Reading nanobody substitutions against 6-phosphogluconolactonase

The target is 6-phosphogluconolactonase from Chloroflexota.

Target sequence: MAERILVLDDLPAGAADLIGGELRAAIGERGVASIVLAGGGTPLAAYAALAAAPGINWARVHLFWGDERLVPPDDPGSNYRAAWQALIRNAPIPDDNVHRVRGEWPAEAAVADYAGQLQAWAAAHDPGAPNPWPRFDVALLGLGEDGHTASLFPGSPPATDTPVLAVSADYQGRPAGRVTLTPVVFNAARHVIFLVAGGGKAEAVYHTLRGDDDPRRYPAQRIRPTAGRETWLLDRAAARLLA

Starting nanobody, numbered sequentially rather than by an antibody scheme: QVQLVESGGGLVQAGGSLRLSCAASGRTFSIFAMGWYRQAPGKQRELVAAINRPGLIKYGDFVKGRFTISRGNAKNTVYLQMNSLSVEDTAVYYCAATPELIGVSEMKYPELYAYWGQGTQVTVSS

All structures and outcomes here are computed, not measured, so real binding may differ.

What happens with Phe32Leu, which replaces an aromatic ring in the nanobody's CDR1 with a smaller, branched side chain?

Prediction: The mutant is a far poorer predicted binder than the starting design. Phe32 rests against the target's Trp84, whereas with leucine the nanobody cannot be placed reliably. A broad, flat ring probably fits against that tryptophan in a way leucine cannot. The starting design remains the incumbent, the best so far.

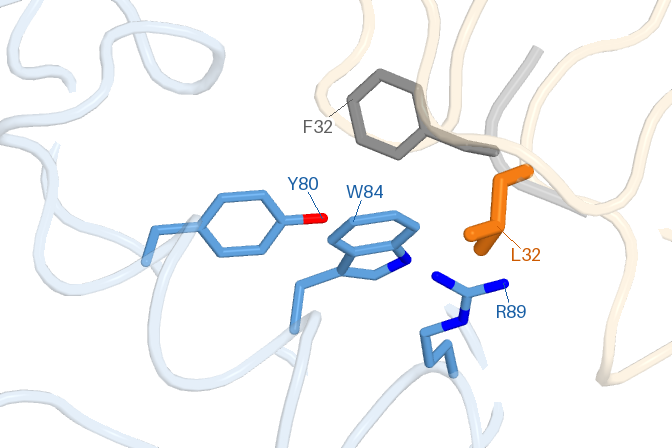
Phe32Leu, with the old side chain in gray, the new one in orange, and target residues Tyr80, Trp84 and Arg89 in blue. In every panel, a dashed line is a polar contact in that particular model; the text counts only contacts that most of the models share.

Does Arg27Lys, an exchange of positive side chains in CDR1, make a difference?

Prediction: Expected affinity hardly moves. Arg27 only grazes the target's Arg89, and lysine finds no lasting partner, although the binder's Arg53 gains packing against target Asp95. Position 27 seems to contribute little, and the substitution is not kept.

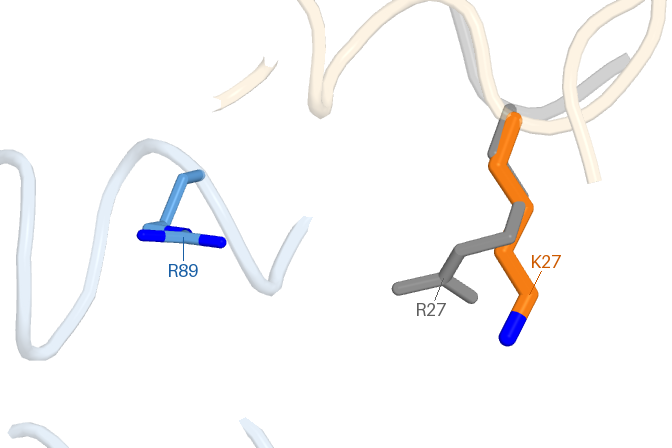
Arg27Lys beside the target's Arg89.

How does CDR2 respond to Pro54Trp?

Prediction: Predicted affinity falls steeply. Pro54 lies against the target's Pro73, and the mutant has no dependable bound arrangement. Proline is compact and restricts the backbone, so tryptophan may crowd the site, change the loop's shape, or both. The incumbent stands.

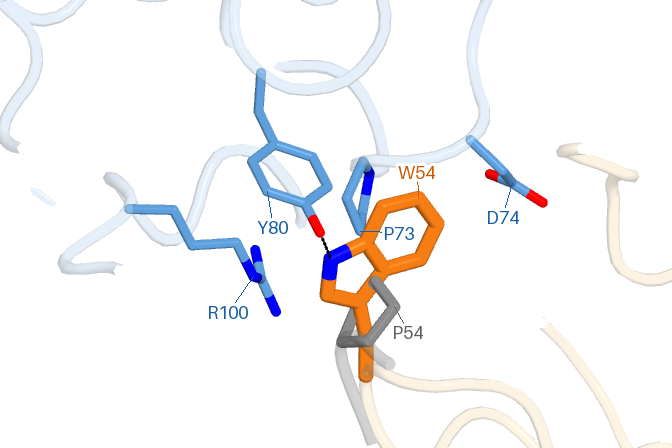
Pro54Trp with target residues Pro73, Asp74, Tyr80 and Arg100.

What if Ile31Val and Phe32Leu in CDR1, Pro54Arg in CDR2 and Gly103Ile in CDR3 come together?

Prediction: The combination is expected to hurt badly and is dropped. In the incumbent, Phe32 and, more faintly, Ile31 meet target Trp84, Pro54 meets target Pro73, and Gly103 skims target Asp74. No convincing complex emerges for the mutant. Phe32Leu was damaging alone and could be enough to explain this, but the four effects cannot be separated.

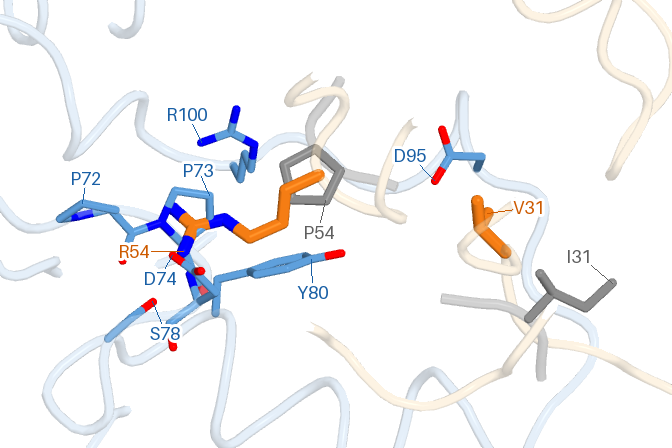
Pro54Arg and Ile31Val laid onto the incumbent's pose, with target residues including Pro73, Asp74, Tyr80 and Asp95.

What does Pro99Ala, which removes a backbone ring from CDR3, do?

Prediction: The mutant is about as good a predicted binder as the incumbent. Alanine brushes the target's Trp84 and Arg89 just as proline does, while the binder's Arg53 loses its packing against Trp84. Proline's rigidity appears dispensable here, but the incumbent is retained.

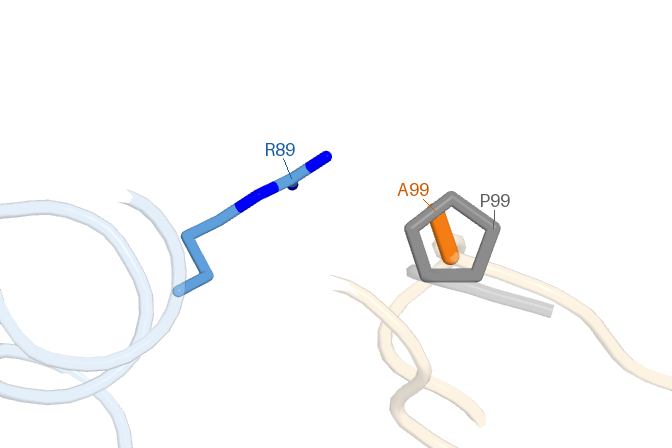
Pro99Ala near the target's Arg89.

How does the nanobody fare with Ile102Arg, which adds a positive charge to CDR3?

Prediction: Predicted affinity stays level. Arginine could in principle pair with the target's Asp74, but like isoleucine it makes only glancing contact. Nearby, the binder's Val104 gains a backbone hydrogen bond to Asp74 while Leu101 stops packing there, and Arg53 settles against target Asp95. These shifts may offset one another, and the substitution is left behind.

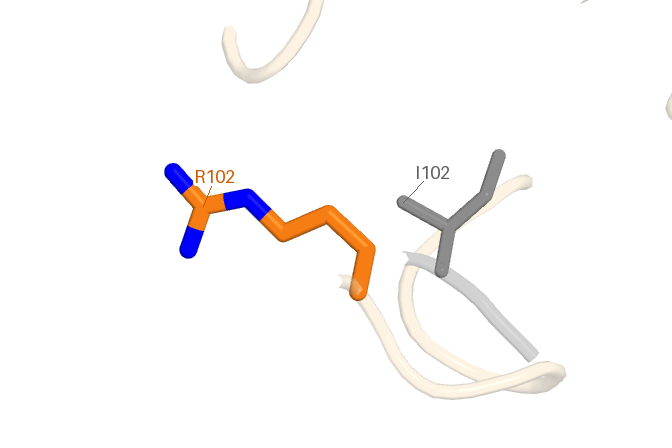
Ile102Arg, with no target residue close enough to be drawn.

What follows from Phe32Trp, which enlarges the aromatic side chain in CDR1?

Prediction: This mutant is a better predicted binder. Phenylalanine packs only against the target's Trp84, while tryptophan keeps that contact and also reaches Asp74 and Tyr80. The double ring probably covers this largely aromatic patch more fully, outweighing the lost packing between the binder's Leu101 and target Asp74. The mutant becomes the incumbent, carrying Trp32 forward.

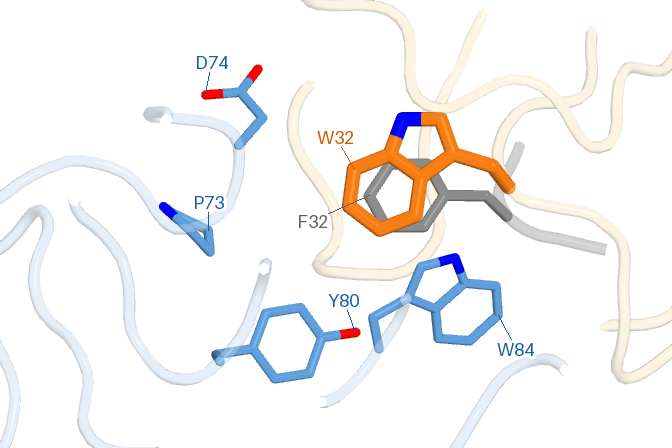
Phe32Trp among target residues Pro73, Asp74, Tyr80 and Trp84.

Next door in CDR1, what is the effect of Ile31Leu?

Prediction: It is expected to hurt greatly. Ile31 has only slight contact with the target's Trp84, yet the leucine mutant cannot be positioned with any certainty. The contacts do not explain so large a loss. Perhaps isoleucine, which branches closer to the backbone, helps shape the loop. Ile31 stays.

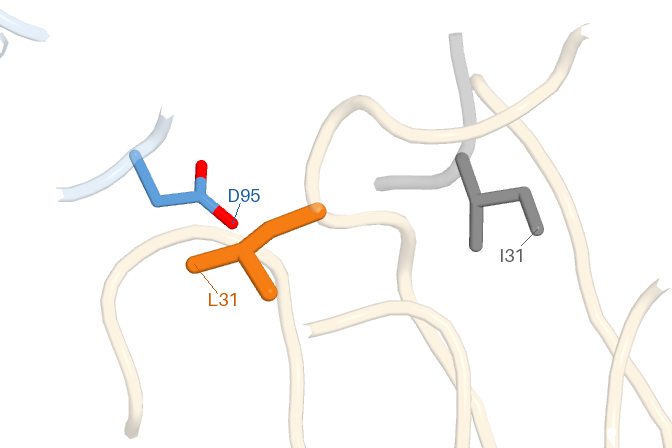
Ile31Leu superimposed on the incumbent's pose, with the target's Asp95.

Where do Phe29Trp and Ile31Leu in CDR1, together with Gly103Leu and Val104Leu in CDR3, leave the design?

Prediction: Predicted affinity falls a long way. The incumbent's Phe29 lies along target Arg89, Asn90, Ala91 and Pro92, and Ile31 grazes target Trp84. Its Gly103 skims target Asp74, to which Val104 makes a backbone hydrogen bond. The mutant has no trustworthy placement and is set aside. Since Ile31Leu alone did similar damage, the result says little about the other substitutions.

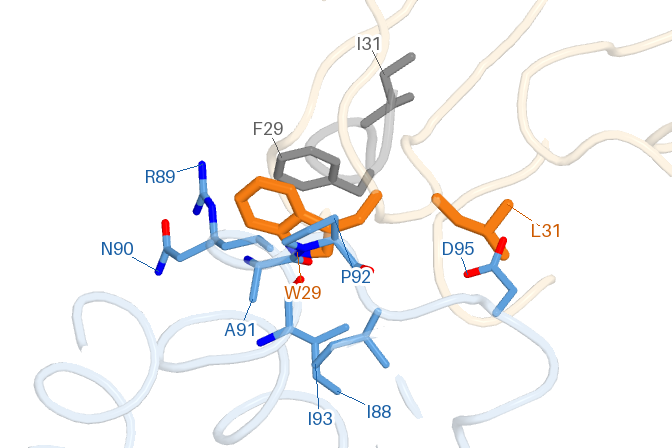
Phe29Trp and Ile31Leu laid onto the incumbent's pose, beside target residues Ile88 through Ile93 and Asp95.

Does a negative charge in CDR3, introduced by Pro99Asp, change anything?

Prediction: It is expected neither to help nor to hurt. Aspartate, like proline, only just reaches the target's Arg89, and no salt bridge appears. Having opposite charges near each other is apparently not enough. The incumbent keeps Pro99.

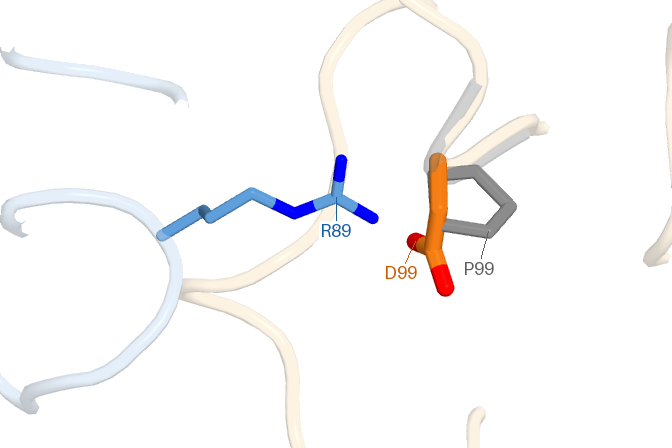
Pro99Asp next to the target's Arg89.

What does Gly103Leu do on its own in CDR3?

Prediction: Predicted affinity rises. Glycine, lacking a side chain, scarcely meets the target's Asp74, whereas leucine packs against it. Leucine cannot pair with the charge, so the benefit probably comes from a closer fit of surfaces. A useful substitution can thus hide in a poorly performing combination. The new incumbent carries Trp32 and Leu103.

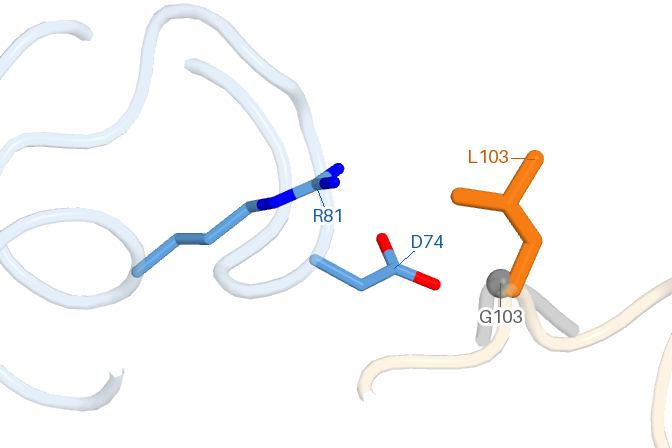
Gly103Leu with target residues Asp74 and Arg81.

How do Phe29Gly and Trp32Tyr in CDR1 combine with Pro99Tyr and Val104Arg in CDR3?

Prediction: The result is a much poorer predicted binder, with no reliable bound structure. Glycine removes the ring lying along target Arg89 through Pro92, and tyrosine shrinks the one spanning target Asp74, Tyr80 and Trp84. Bulkier residues also replace the binder's Pro99, which brushes Arg89, and Val104, with its backbone hydrogen bond to Asp74. Lost aromatic packing is a plausible cause, but no substitution is isolated. None is kept.

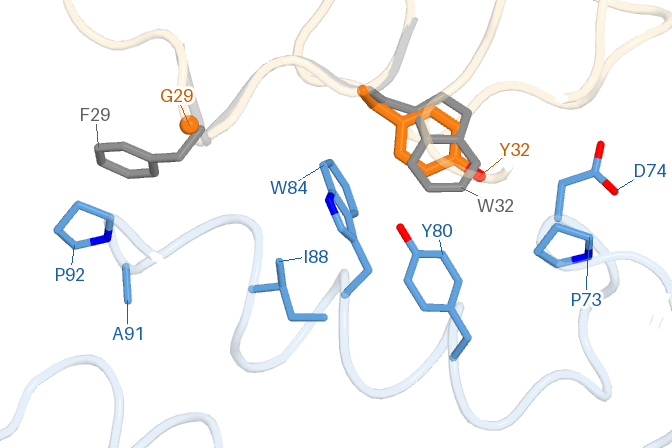
Phe29Gly and Trp32Tyr overlaid on the incumbent's pose, with target residues including Tyr80, Trp84, Ala91 and Pro92.

With Leu103 in place, what happens when Trp32Phe restores the starting residue in CDR1?

Prediction: Predicted affinity falls sharply. Phenylalanine still meets the target's Trp84 but gives up Asp74 and Tyr80, supporting the idea that tryptophan's reach matters. The loss is larger than the earlier gain, which suggests that a residue's value depends on its neighbours. Trp32 remains.

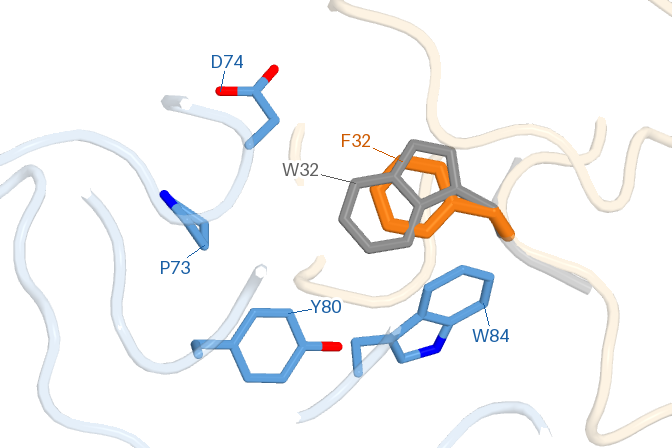
Trp32Phe against target residues Pro73, Asp74, Tyr80 and Trp84.

What comes of Phe29Tyr, which adds a hydroxyl group to a CDR1 ring?

Prediction: Modelled affinity is essentially unchanged. Tyrosine covers the same target residues as phenylalanine: Arg89, Asn90, Ala91 and Pro92. The ring seems to do the work, with no evident benefit from the hydroxyl, and the incumbent holds.

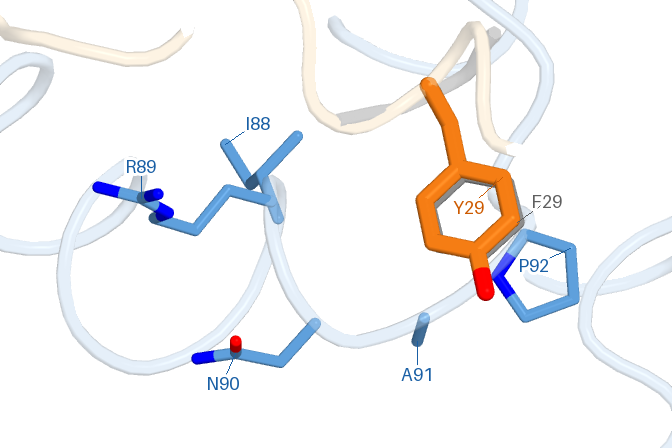
Phe29Tyr along target residues Ile88 through Pro92.

What is the joint effect of Phe29Trp in CDR1, Leu56Met in CDR2, and Pro99Asp and Leu101Ile in CDR3?

Prediction: Together they are expected to help. Trp29 keeps phenylalanine's contacts with target Arg89 through Pro92, and Ile101 keeps leucine's with target Arg81, Trp84 and Gln85. Flexible Met56 meets target Asp74 as well as Pro73, which leucine already reached. Asp99 makes a backbone hydrogen bond with target Arg89, which proline merely grazed. The added contacts may explain the gain, but Pro99Asp alone was neutral in an earlier incumbent, and no single substitution can take the credit. All four are kept.

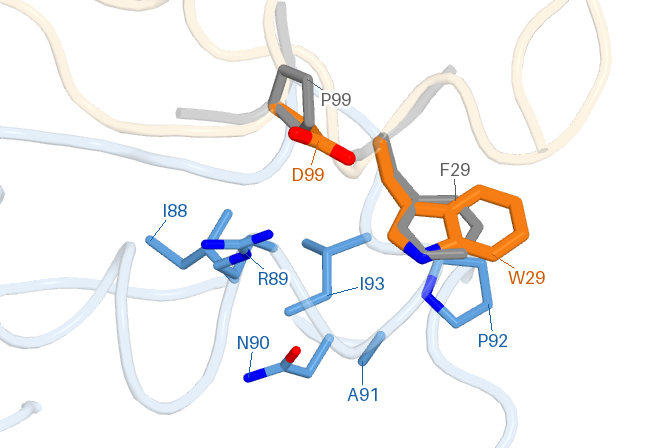
Phe29Trp and Pro99Asp with target residues Ile88 through Ile93.

This mutant ranks highest in the series and is a far better predicted binder than the start, with a confidently modelled interface. It carries Phe29Trp, Phe32Trp, Leu56Met, Pro99Asp, Leu101Ile and Gly103Leu.

Its sequence: QVQLVESGGGLVQAGGSLRLSCAASGRTWSIWAMGWYRQAPGKQRELVAAINRPGMIKYGDFVKGRFTISRGNAKNTVYLQMNSLSVEDTAVYYCAATDEIILVSEMKYPELYAYWGQGTQVTVSS

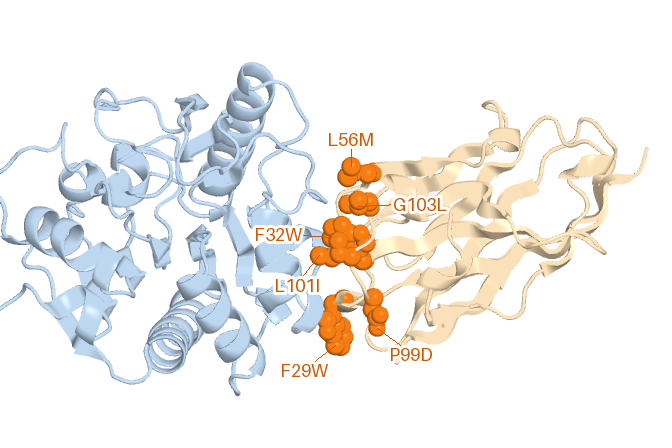
The whole final complex, with the target in pale blue, the binder in pale orange, and side chains that differ from the start as orange spheres.

Against this target, the predictions favor two aromatic anchors in CDR1. Position 32 does best with tryptophan, spanning target Asp74, Tyr80 and Trp84. Position 29, along target Arg89 through Pro92, accepts phenylalanine or tyrosine, and tryptophan in the best combination.

Around these anchors, they favor mostly nonpolar packing: Pro54 against target Pro73 and Tyr80, Met56 against Pro73 and Asp74, leucine or isoleucine at 101 against the helix bearing Arg81, Trp84 and Gln85, and leucine rather than glycine at 103 against Asp74. The binder's Arg53 forms a salt bridge with target Asp95, which framework Lys75 also touches, though neither binder position was varied. Backbone hydrogen bonds link binder positions 54, 99 and 104 to target Arg100, Arg89 and Asp74, respectively.

The predictions disfavor shrinking position 32, placing tryptophan at 54, and even the modest-looking change to leucine at 31. Adding a lone charge at 99 or 102 brings no expected gain. What they reward most clearly is broader packing around the target's Asp74 and Tyr80 while contact with Trp84 is preserved.